A phenylalanine on a strand of the target, a DUF4019 domain-containing protein from Comamonadaceae, lies under the heavy-chain loops of an antibody Fv. The site spreads from there to a partly aromatic helix, a strand face bearing basic side chains, and the C-terminal tail. All structures and binding effects described here come from computation, and none has been measured.

Target: MRLFKYFIALMLLISITACNDEDNLNNMKRHVNAFHENYNSGNYEANYKWLTKYSGMTVSLDQYERDFQYIKSKLGDFKESNIQNINFDQTTKDGRKLVRISFDSKFSNGIGKEFFYFGERNEFYRYELFSDNLLR

Starting Fv: VH: EVQLQESGPSLVKPSQTLSLTCSVTGDPIMFDYWSWIRKFPGNKLEYMGYISYWGFELYHPSLKSRISITRDTSKNQYYLQLNSVTTEDTATYYCARYQIPYWGQGTSVTVSS VL: DIVLTQSPATLSVTPGDSVSLSCRASQSISRDLHWYQQKSHESPRLLIKYASTLESGIPSRFSGSGSGTDFTLSINSVETEDFGMYFCQQSLLILYTFGGGTKLEIK

This is the structural model for those sequences.
Amino acid sequence: MRLFKYFIALMLLISITACNDEDNLNNMKRHVNAFHENYNSGNYEANYKWLTKYSGMTVSLDQYERDFQYIKSKLGDFKESNIQNINFDQTTKDGRKLVRISFDSKFSNGIGKEFFYFGERNEFYRYELFSDNLLR
Amino acid sequence: EVQLQESGPSLVKPSQTLSLTCSVTGDPIMFDYWSWIRKFPGNKLEYMGYISYWGFELYHPSLKSRISITRDTSKNQYYLQLNSVTTEDTATYYCARYQIPYWGQGTSVTVSS
Amino acid sequence: DIVLTQSPATLSVTPGDSVSLSCRASQSISRDLHWYQQKSHESPRLLIKYASTLESGIPSRFSGSGSGTDFTLSINSVETEDFGMYFCQQSLLILYTFGGGTKLEIK
């Protein structure tokens, strides 16, 4: 009887935490989908302007657009991706907590690993891409 | 055909700043990400952090108060700065492309009075 | 924060022996585990990527297996050039971690 009460309380706590994480994760996944739609349509400016002012981005919009034009020339259109990992233990140098979502991604001309970083309120911090197609 | 060469002092005094340079030559591509890895006496490896093409930094939590990784793309150079060093920072330092296997030759750094 | 534990710390063998080196992760890393060899005075060399994929140019006597938390590097019929250090590395988290290494030495 007492163990059952503790189990119920634990399950309720787990459920509450899971719901909050699920809502945030769904919002992050929607942003990732929009990022890929903008990528496919060539609207790199929209993706650049989503970056939080705290992102630490060091290149101009013009350079960012040329960078993504190059990426598009090597990988083609985004087609699909599968989540490999979701990490909640990332922090910035100044202590801000980040969520990193890792993907195995398929493009029309190759594959890549994609990493998206979001703050606790779904602020878009970073996009990282690794692909052999970007190695000549 | 990317080539990596570490350079910097081999001896640094405690409490000073360790500064190392990674020179990248050959035919590097646009989205090479560059990292620093160190190997302690006793063969323990530690991934220190990286800088992305867009200037995003990621650091090992134990180092993030003391470390800075920067770059100069016009020179194809990447830099490690480690502040307030102690004898515990004695190691061989490697620069490496983030997607290993492209490691530099390594440079031995001793922190001693 | 993924700890990789390699065992044994040292493995003494005679050339021609077949050996297995173990790497255990503190949490599941799927197949995001890579194996390196480092000989004296050399930089680490990638042998196996993603648990079981042999890197181009690596002899077929090397093989890898495992997923989740338990991984094995196998060397079938050790040759004299195989002596040195072997490290595992995880890439599940973007901040990579390494195992403590296994020294393969001549008996």

Numbering is sequential along each chain. H: and L: mark the antibody's heavy and light chains, and unprefixed residues belong to the target.

The first variant changes H:Gln99 to Ala in CDR-H3, where the glutamine rests on that phenylalanine, Phe130. This is expected to help, and it becomes the current lead. Alanine makes no lasting contact, but H:Ser52 gains a hydrogen bond to Glu128 and H:Phe56 meets Tyr117. Trimming the side chain may let neighbouring loops settle closer.

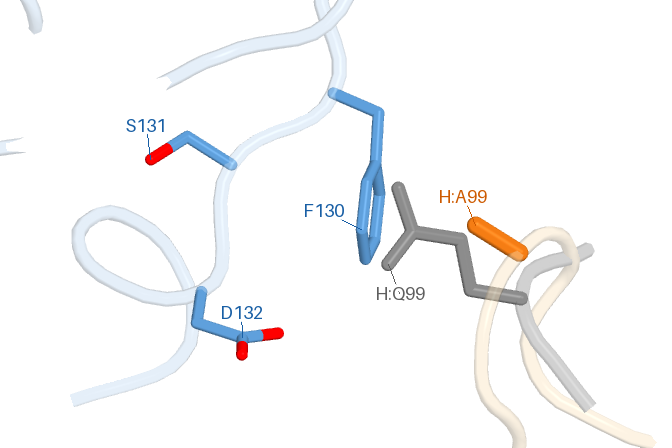
H:Gln99 to Ala near Phe130, Ser131 and Asp132, with the old side chain gray, the new one orange and target residues blue. Here and below, any dashes link polar atoms that lie close in one sampled model; the text counts only contacts that most of the models share.

The next variant combines H:Asp27 to Tyr, H:Leu58 to Arg, H:Tyr59 to Val and H:Ala99 to Phe. The aspartate lies against Arg136, the leucine and tyrosine graze Gln90 and Lys93, and the alanine is free. The set is expected to hurt badly and is dropped. No reliable placement emerges, so contacts cannot explain the loss, though renewed bulk at H:99 is one possibility.

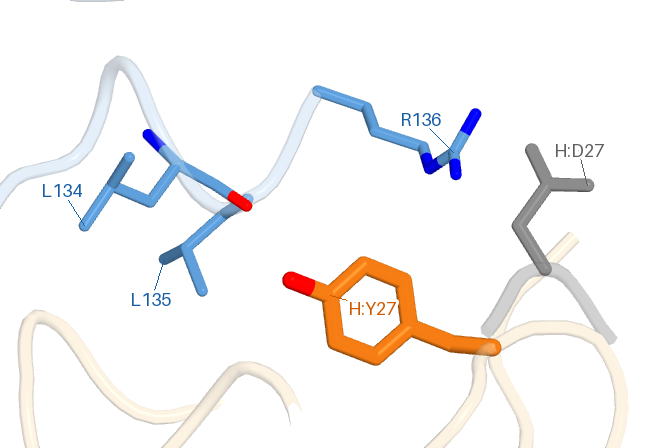
H:Asp27 to Tyr, overlaid on the earlier pose, near Leu134, Leu135 and Arg136.

H:Met30 to Arg and H:Tyr98 to Arg come with L:Leu93 to Glu and L:Ile94 to Pro. The methionine brushes Arg136 and the tyrosine has no stable partner, while in CDR-L3 the leucine meets Asn85 and the isoleucine Arg100 and Phe115. Together they are expected to help, and all are kept. L:Glu93 forms a salt bridge with Arg100 and hydrogen bonds to Asn85 and Ser102. L:Pro94 stays on Phe115, its backbone bonding to Arg100. H:Arg98 reaches Leu135, while H:Arg30 holds nothing steadily. An acid plausibly suits this polar, basic patch better than leucine, but its share is not isolated.

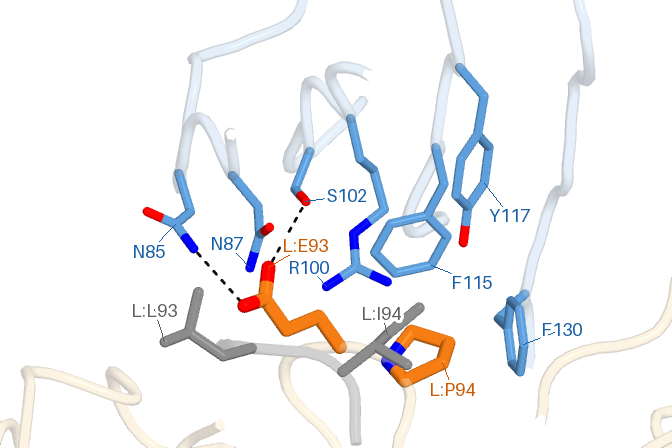
L:Leu93 to Glu and L:Ile94 to Pro near Asn85, Arg100, Ser102 and Phe115.

H:Tyr53 to Trp and L:Tyr50 to His replace rings that contact Asp67 and hydrogen-bond to Asp132, respectively. Little difference is expected, so the current lead stands. Tryptophan leans on Ile71, histidine only skims Asp132, and H:Phe31 loses Asp67 and Tyr70. Gains and losses may cancel.

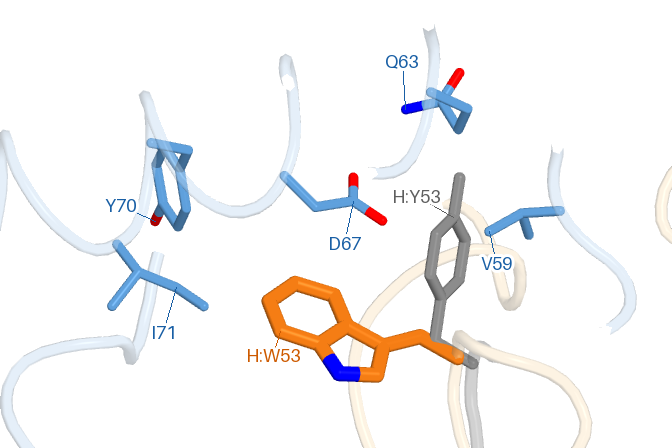
H:Tyr53 to Trp near Gln63, Asp67, Tyr70 and Ile71.

H:Tyr33 to Ile alters a residue lying across Glu128 and Phe130, and H:Glu57 to Gln alters one whose backbone bonds to Arg126. The pair is expected neither to help nor to hurt, and is not adopted. Isoleucine keeps only Phe130, and glutamine has no steady partner. A nonpolar contact with Phe130 may be enough at H:33.

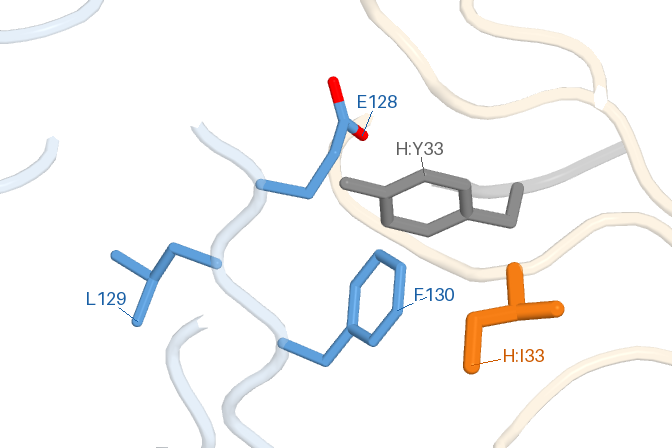
H:Tyr33 to Ile near Glu128, Leu129 and Phe130.

H:Tyr33 to Phe revisits the position over Glu128 and Phe130, alongside L:Pro94 to Tyr at the contact with Arg100 and Phe115. This variant is expected to hurt and is set aside. Both new rings make only glancing contacts, and L:Glu93 packs less against Arg100. Since H:33 tolerates isoleucine, a bulky tyrosine disturbing CDR-L3 is the likelier cause.

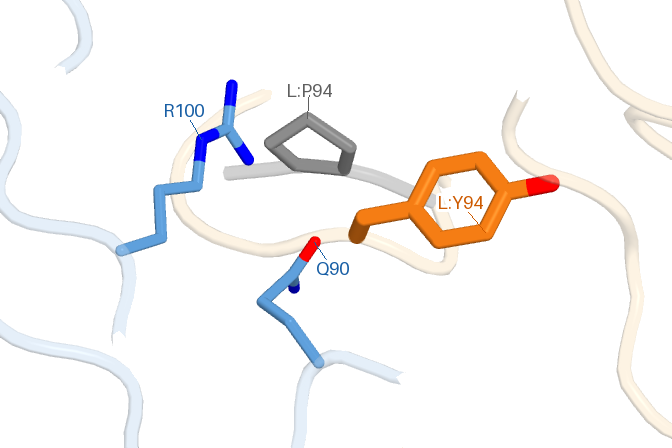
L:Pro94 to Tyr near Gln90 and Arg100, with the old binder overlaid on the new pose.

L:Ser30 to Thr and L:Tyr96 to Ile involve a serine with no regular contact and a tyrosine that just reaches Phe130. The expected effect is negligible, leaving the current lead in place. Threonine grazes Gln84 and isoleucine stays clear of the target, suggesting that both positions are peripheral.

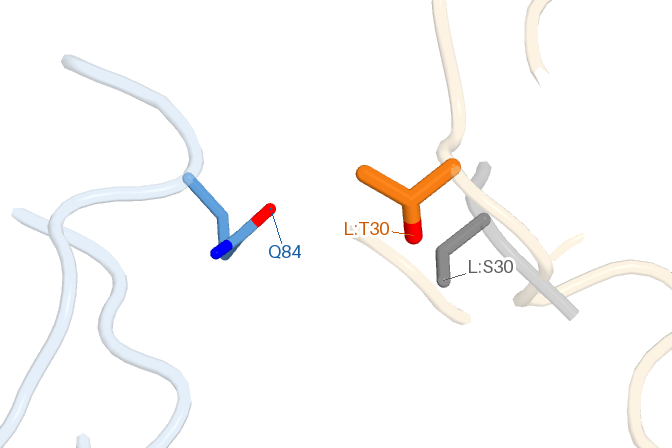
L:Ser30 to Thr near Gln84.

L:Tyr50 to Asn and L:Leu92 to Asn replace a hydrogen-bond partner of Asp132 and a leucine resting on Gln84. These changes are expected to help, and both carry forward. L:Asn50 has no steady contact, L:Asn92 brushes Lys113, and the backbone of H:Trp54 gains a bond to Arg126. The contacts explain little here, though smaller polar residues may fit this edge more easily.

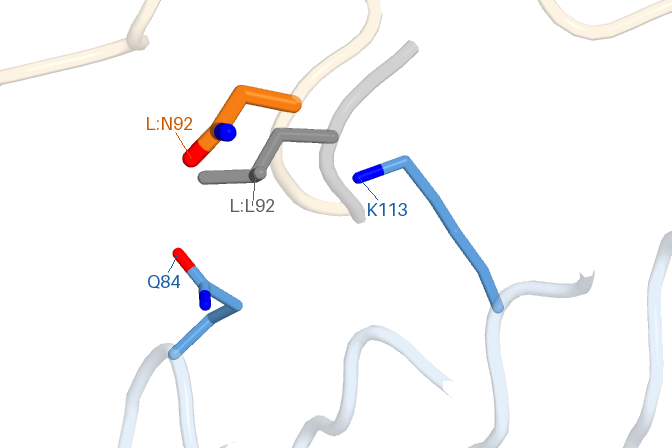
L:Leu92 to Asn near Gln84 and Lys113.

H:Trp54 to Phe is paired with L:Asn50 to Tyr, a reversion at a position now out of contact. The tryptophan, in CDR-H2, nestles among Met57, Val59, Phe68, Ile71 and Tyr127 and hydrogen-bonds to Asp67. The combination is expected to hurt and goes no further. Tyrosine regains Asp132, but phenylalanine loses Met57, Val59, Ile71 and the Asp67 bond while picking up Tyr64. A smaller ring without an NH probably suits this pocket less well, although the reversion may also contribute.

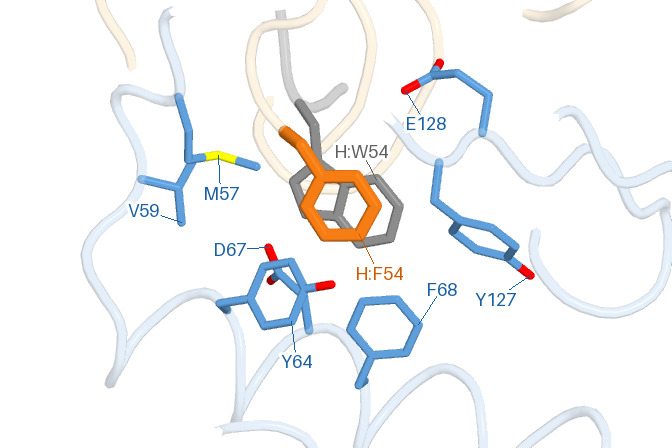
H:Trp54 to Phe among Met57, Val59, Tyr64, Asp67, Phe68 and Tyr127.

H:Tyr53 to Ala removes a ring that touches and hydrogen-bonds to Asp67, while L:Pro94 to Val changes the residue on Arg100 and Phe115. They are expected to hurt severely, and neither is kept. Alanine scarcely reaches Val59, and nearby heavy-chain contacts with Tyr125, Leu134 and Leu135 disappear. Valine retains the backbone bond to Arg100 but leaves Phe115. As H:53 accepts tryptophan and earlier leads have isoleucine at L:94, the missing ring is the stronger suspect.

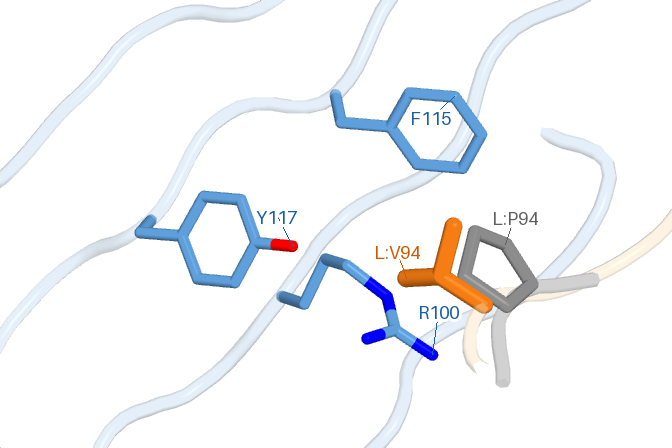
L:Pro94 to Val near Arg100, Phe115 and Tyr117.

Another variant joins H:Phe31 to Ala, H:Tyr33 to Asp, L:Asn92 to Val and L:Glu93 to Lys. The phenylalanine covers Asp67, Tyr70, Ile71 and Leu134, and the tyrosine sits on Phe130. The asparagine skims Lys113, and the glutamate pairs with Arg100. The set is expected to hurt greatly and is discarded. The Fv docks differently, with H:Ala31 bonding to the Thr58 and Val59 backbone, H:Asp33 near the like-charged Asp67, L:Val92 grazing Arg66 and L:Lys93 unengaged. Removing two rings and reversing a charge probably undermines the original pose.

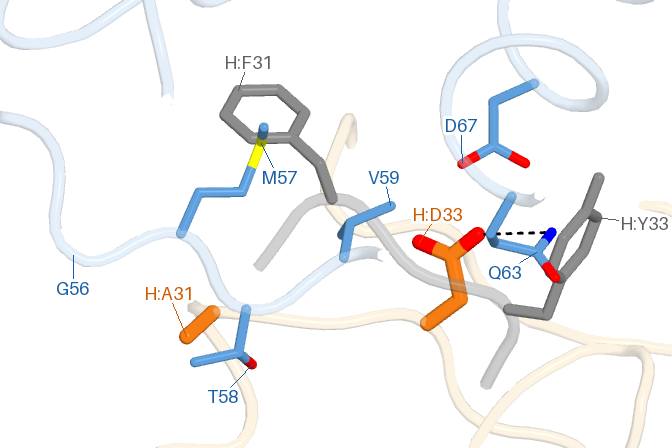
H:Phe31 to Ala and H:Tyr33 to Asp near Thr58, Val59, Gln63 and Asp67, with the old binder overlaid on the new pose.

H:Phe31 to Leu, at the same helix contact, accompanies H:Asp32 to His, L:Gln27 to Leu and L:Asn92 to Tyr. The aspartate rests on Leu135, and the light-chain residues brush Asn85 and Lys113. These too are expected to hurt, so the current lead remains. The pose shifts, H:Leu31 keeps only Tyr70, H:His32 grazes Leu134 and L:Leu27 is free. L:Tyr92 bonds to the Gln84 backbone, but this may not offset thinner coverage of the helix.

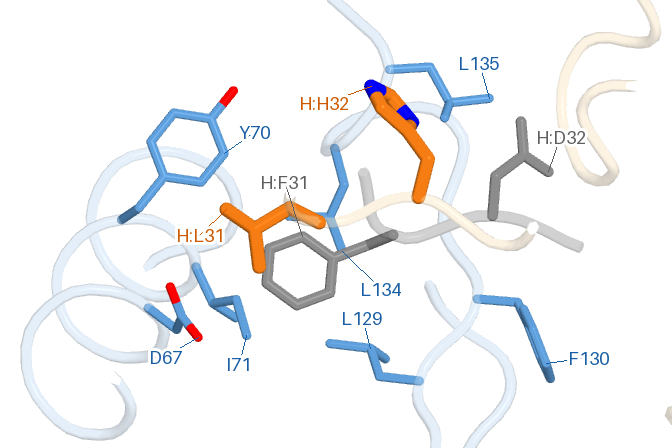
H:Phe31 to Leu and H:Asp32 to His near Asp67, Tyr70, Ile71, Leu134 and Leu135.

H:Trp54 to Leu and L:Glu93 to Gly change the pocket-filling ring and the partner of Arg100 and Ser102. The variant is expected to hurt and is not retained. In a shifted pose, leucine reaches only Met57, Tyr64 and Phe68, and glycine merely skims Phe115. Either the underfilled pocket or the lost salt bridge could be responsible.

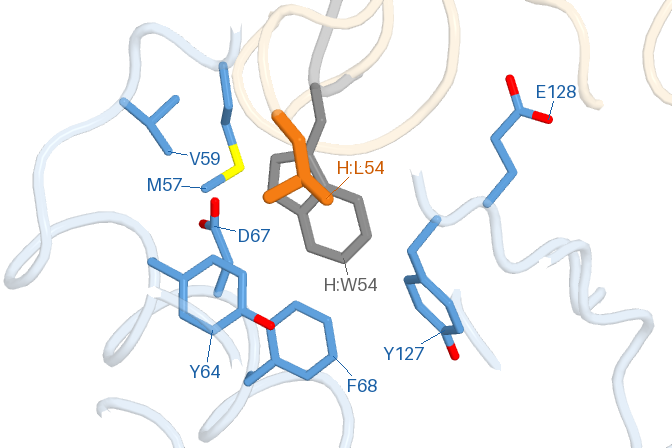
H:Trp54 to Leu among Met57, Val59, Tyr64, Asp67, Phe68 and Tyr127.

H:Tyr59 to Asp and H:Pro101 to Asp replace a tyrosine that grazes Lys93 and a proline with no lasting contact. The pair is expected to help and becomes the current lead. H:Asp59 forms a salt bridge with Lys93, while H:Asp101 stays unengaged. H:Asp27 and H:Pro28 gain contacts with Arg136, and H:Tyr53 gives up its Asp67 bond. The charge pair is the most direct explanation, though H:Asp101 could act by reshaping CDR-H3.

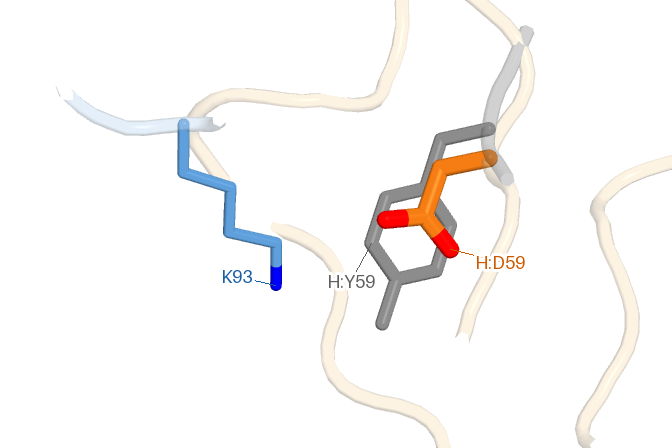
H:Tyr59 to Asp near Lys93.

This last lead is the best overall, with a confidently modelled interface and predicted binding far better than the start's.

Final Fv: VH: EVQLQESGPSLVKPSQTLSLTCSVTGDPIRFDYWSWIRKFPGNKLEYMGYISYWGFELDHPSLKSRISITRDTSKNQYYLQLNSVTTEDTATYYCARRAIDYWGQGTSVTVSS VL: DIVLTQSPATLSVTPGDSVSLSCRASQSISRDLHWYQQKSHESPRLLIKNASTLESGIPSRFSGSGSGTDFTLSINSVETEDFGMYFCQQSNEPLYTFGGGTKLEIK

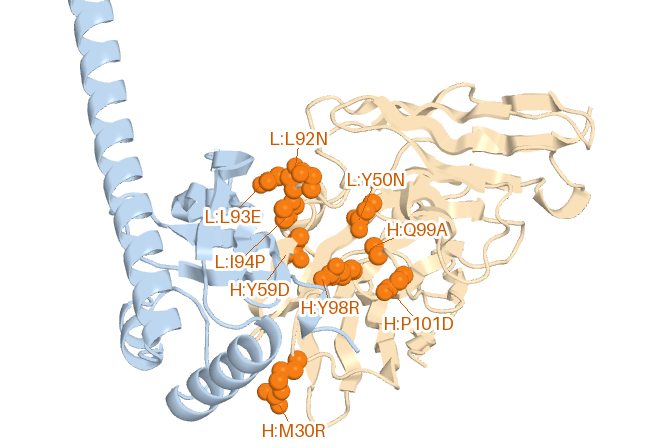
The final complex, with the target pale blue, the binder pale orange and side chains differing from the start as orange spheres.

The predictions favor an aromatic core flanked by matched charges, although most changes are tested only in groups. The core wants tryptophan at H:54 for the pocket of Met57, Val59, Tyr64 and Phe68, with a hydrogen bond to Asp67. It also wants phenylalanine at H:31 over Tyr70 and Ile71, a large ring at H:53, and tyrosine or isoleucine at H:33 against Phe130. Around it, the favored pairings are acids at H:59 and L:93 for Lys93 and Arg100, and arginine at H:98 for Asp132 and Leu135. Alanine suits H:99, proline L:94, and asparagine L:50 and L:92. The predictions argue against shrinking the rings at H:31, H:53 and H:54, removing or reversing the charge at L:93, and placing bulky aromatics at H:99 or L:94.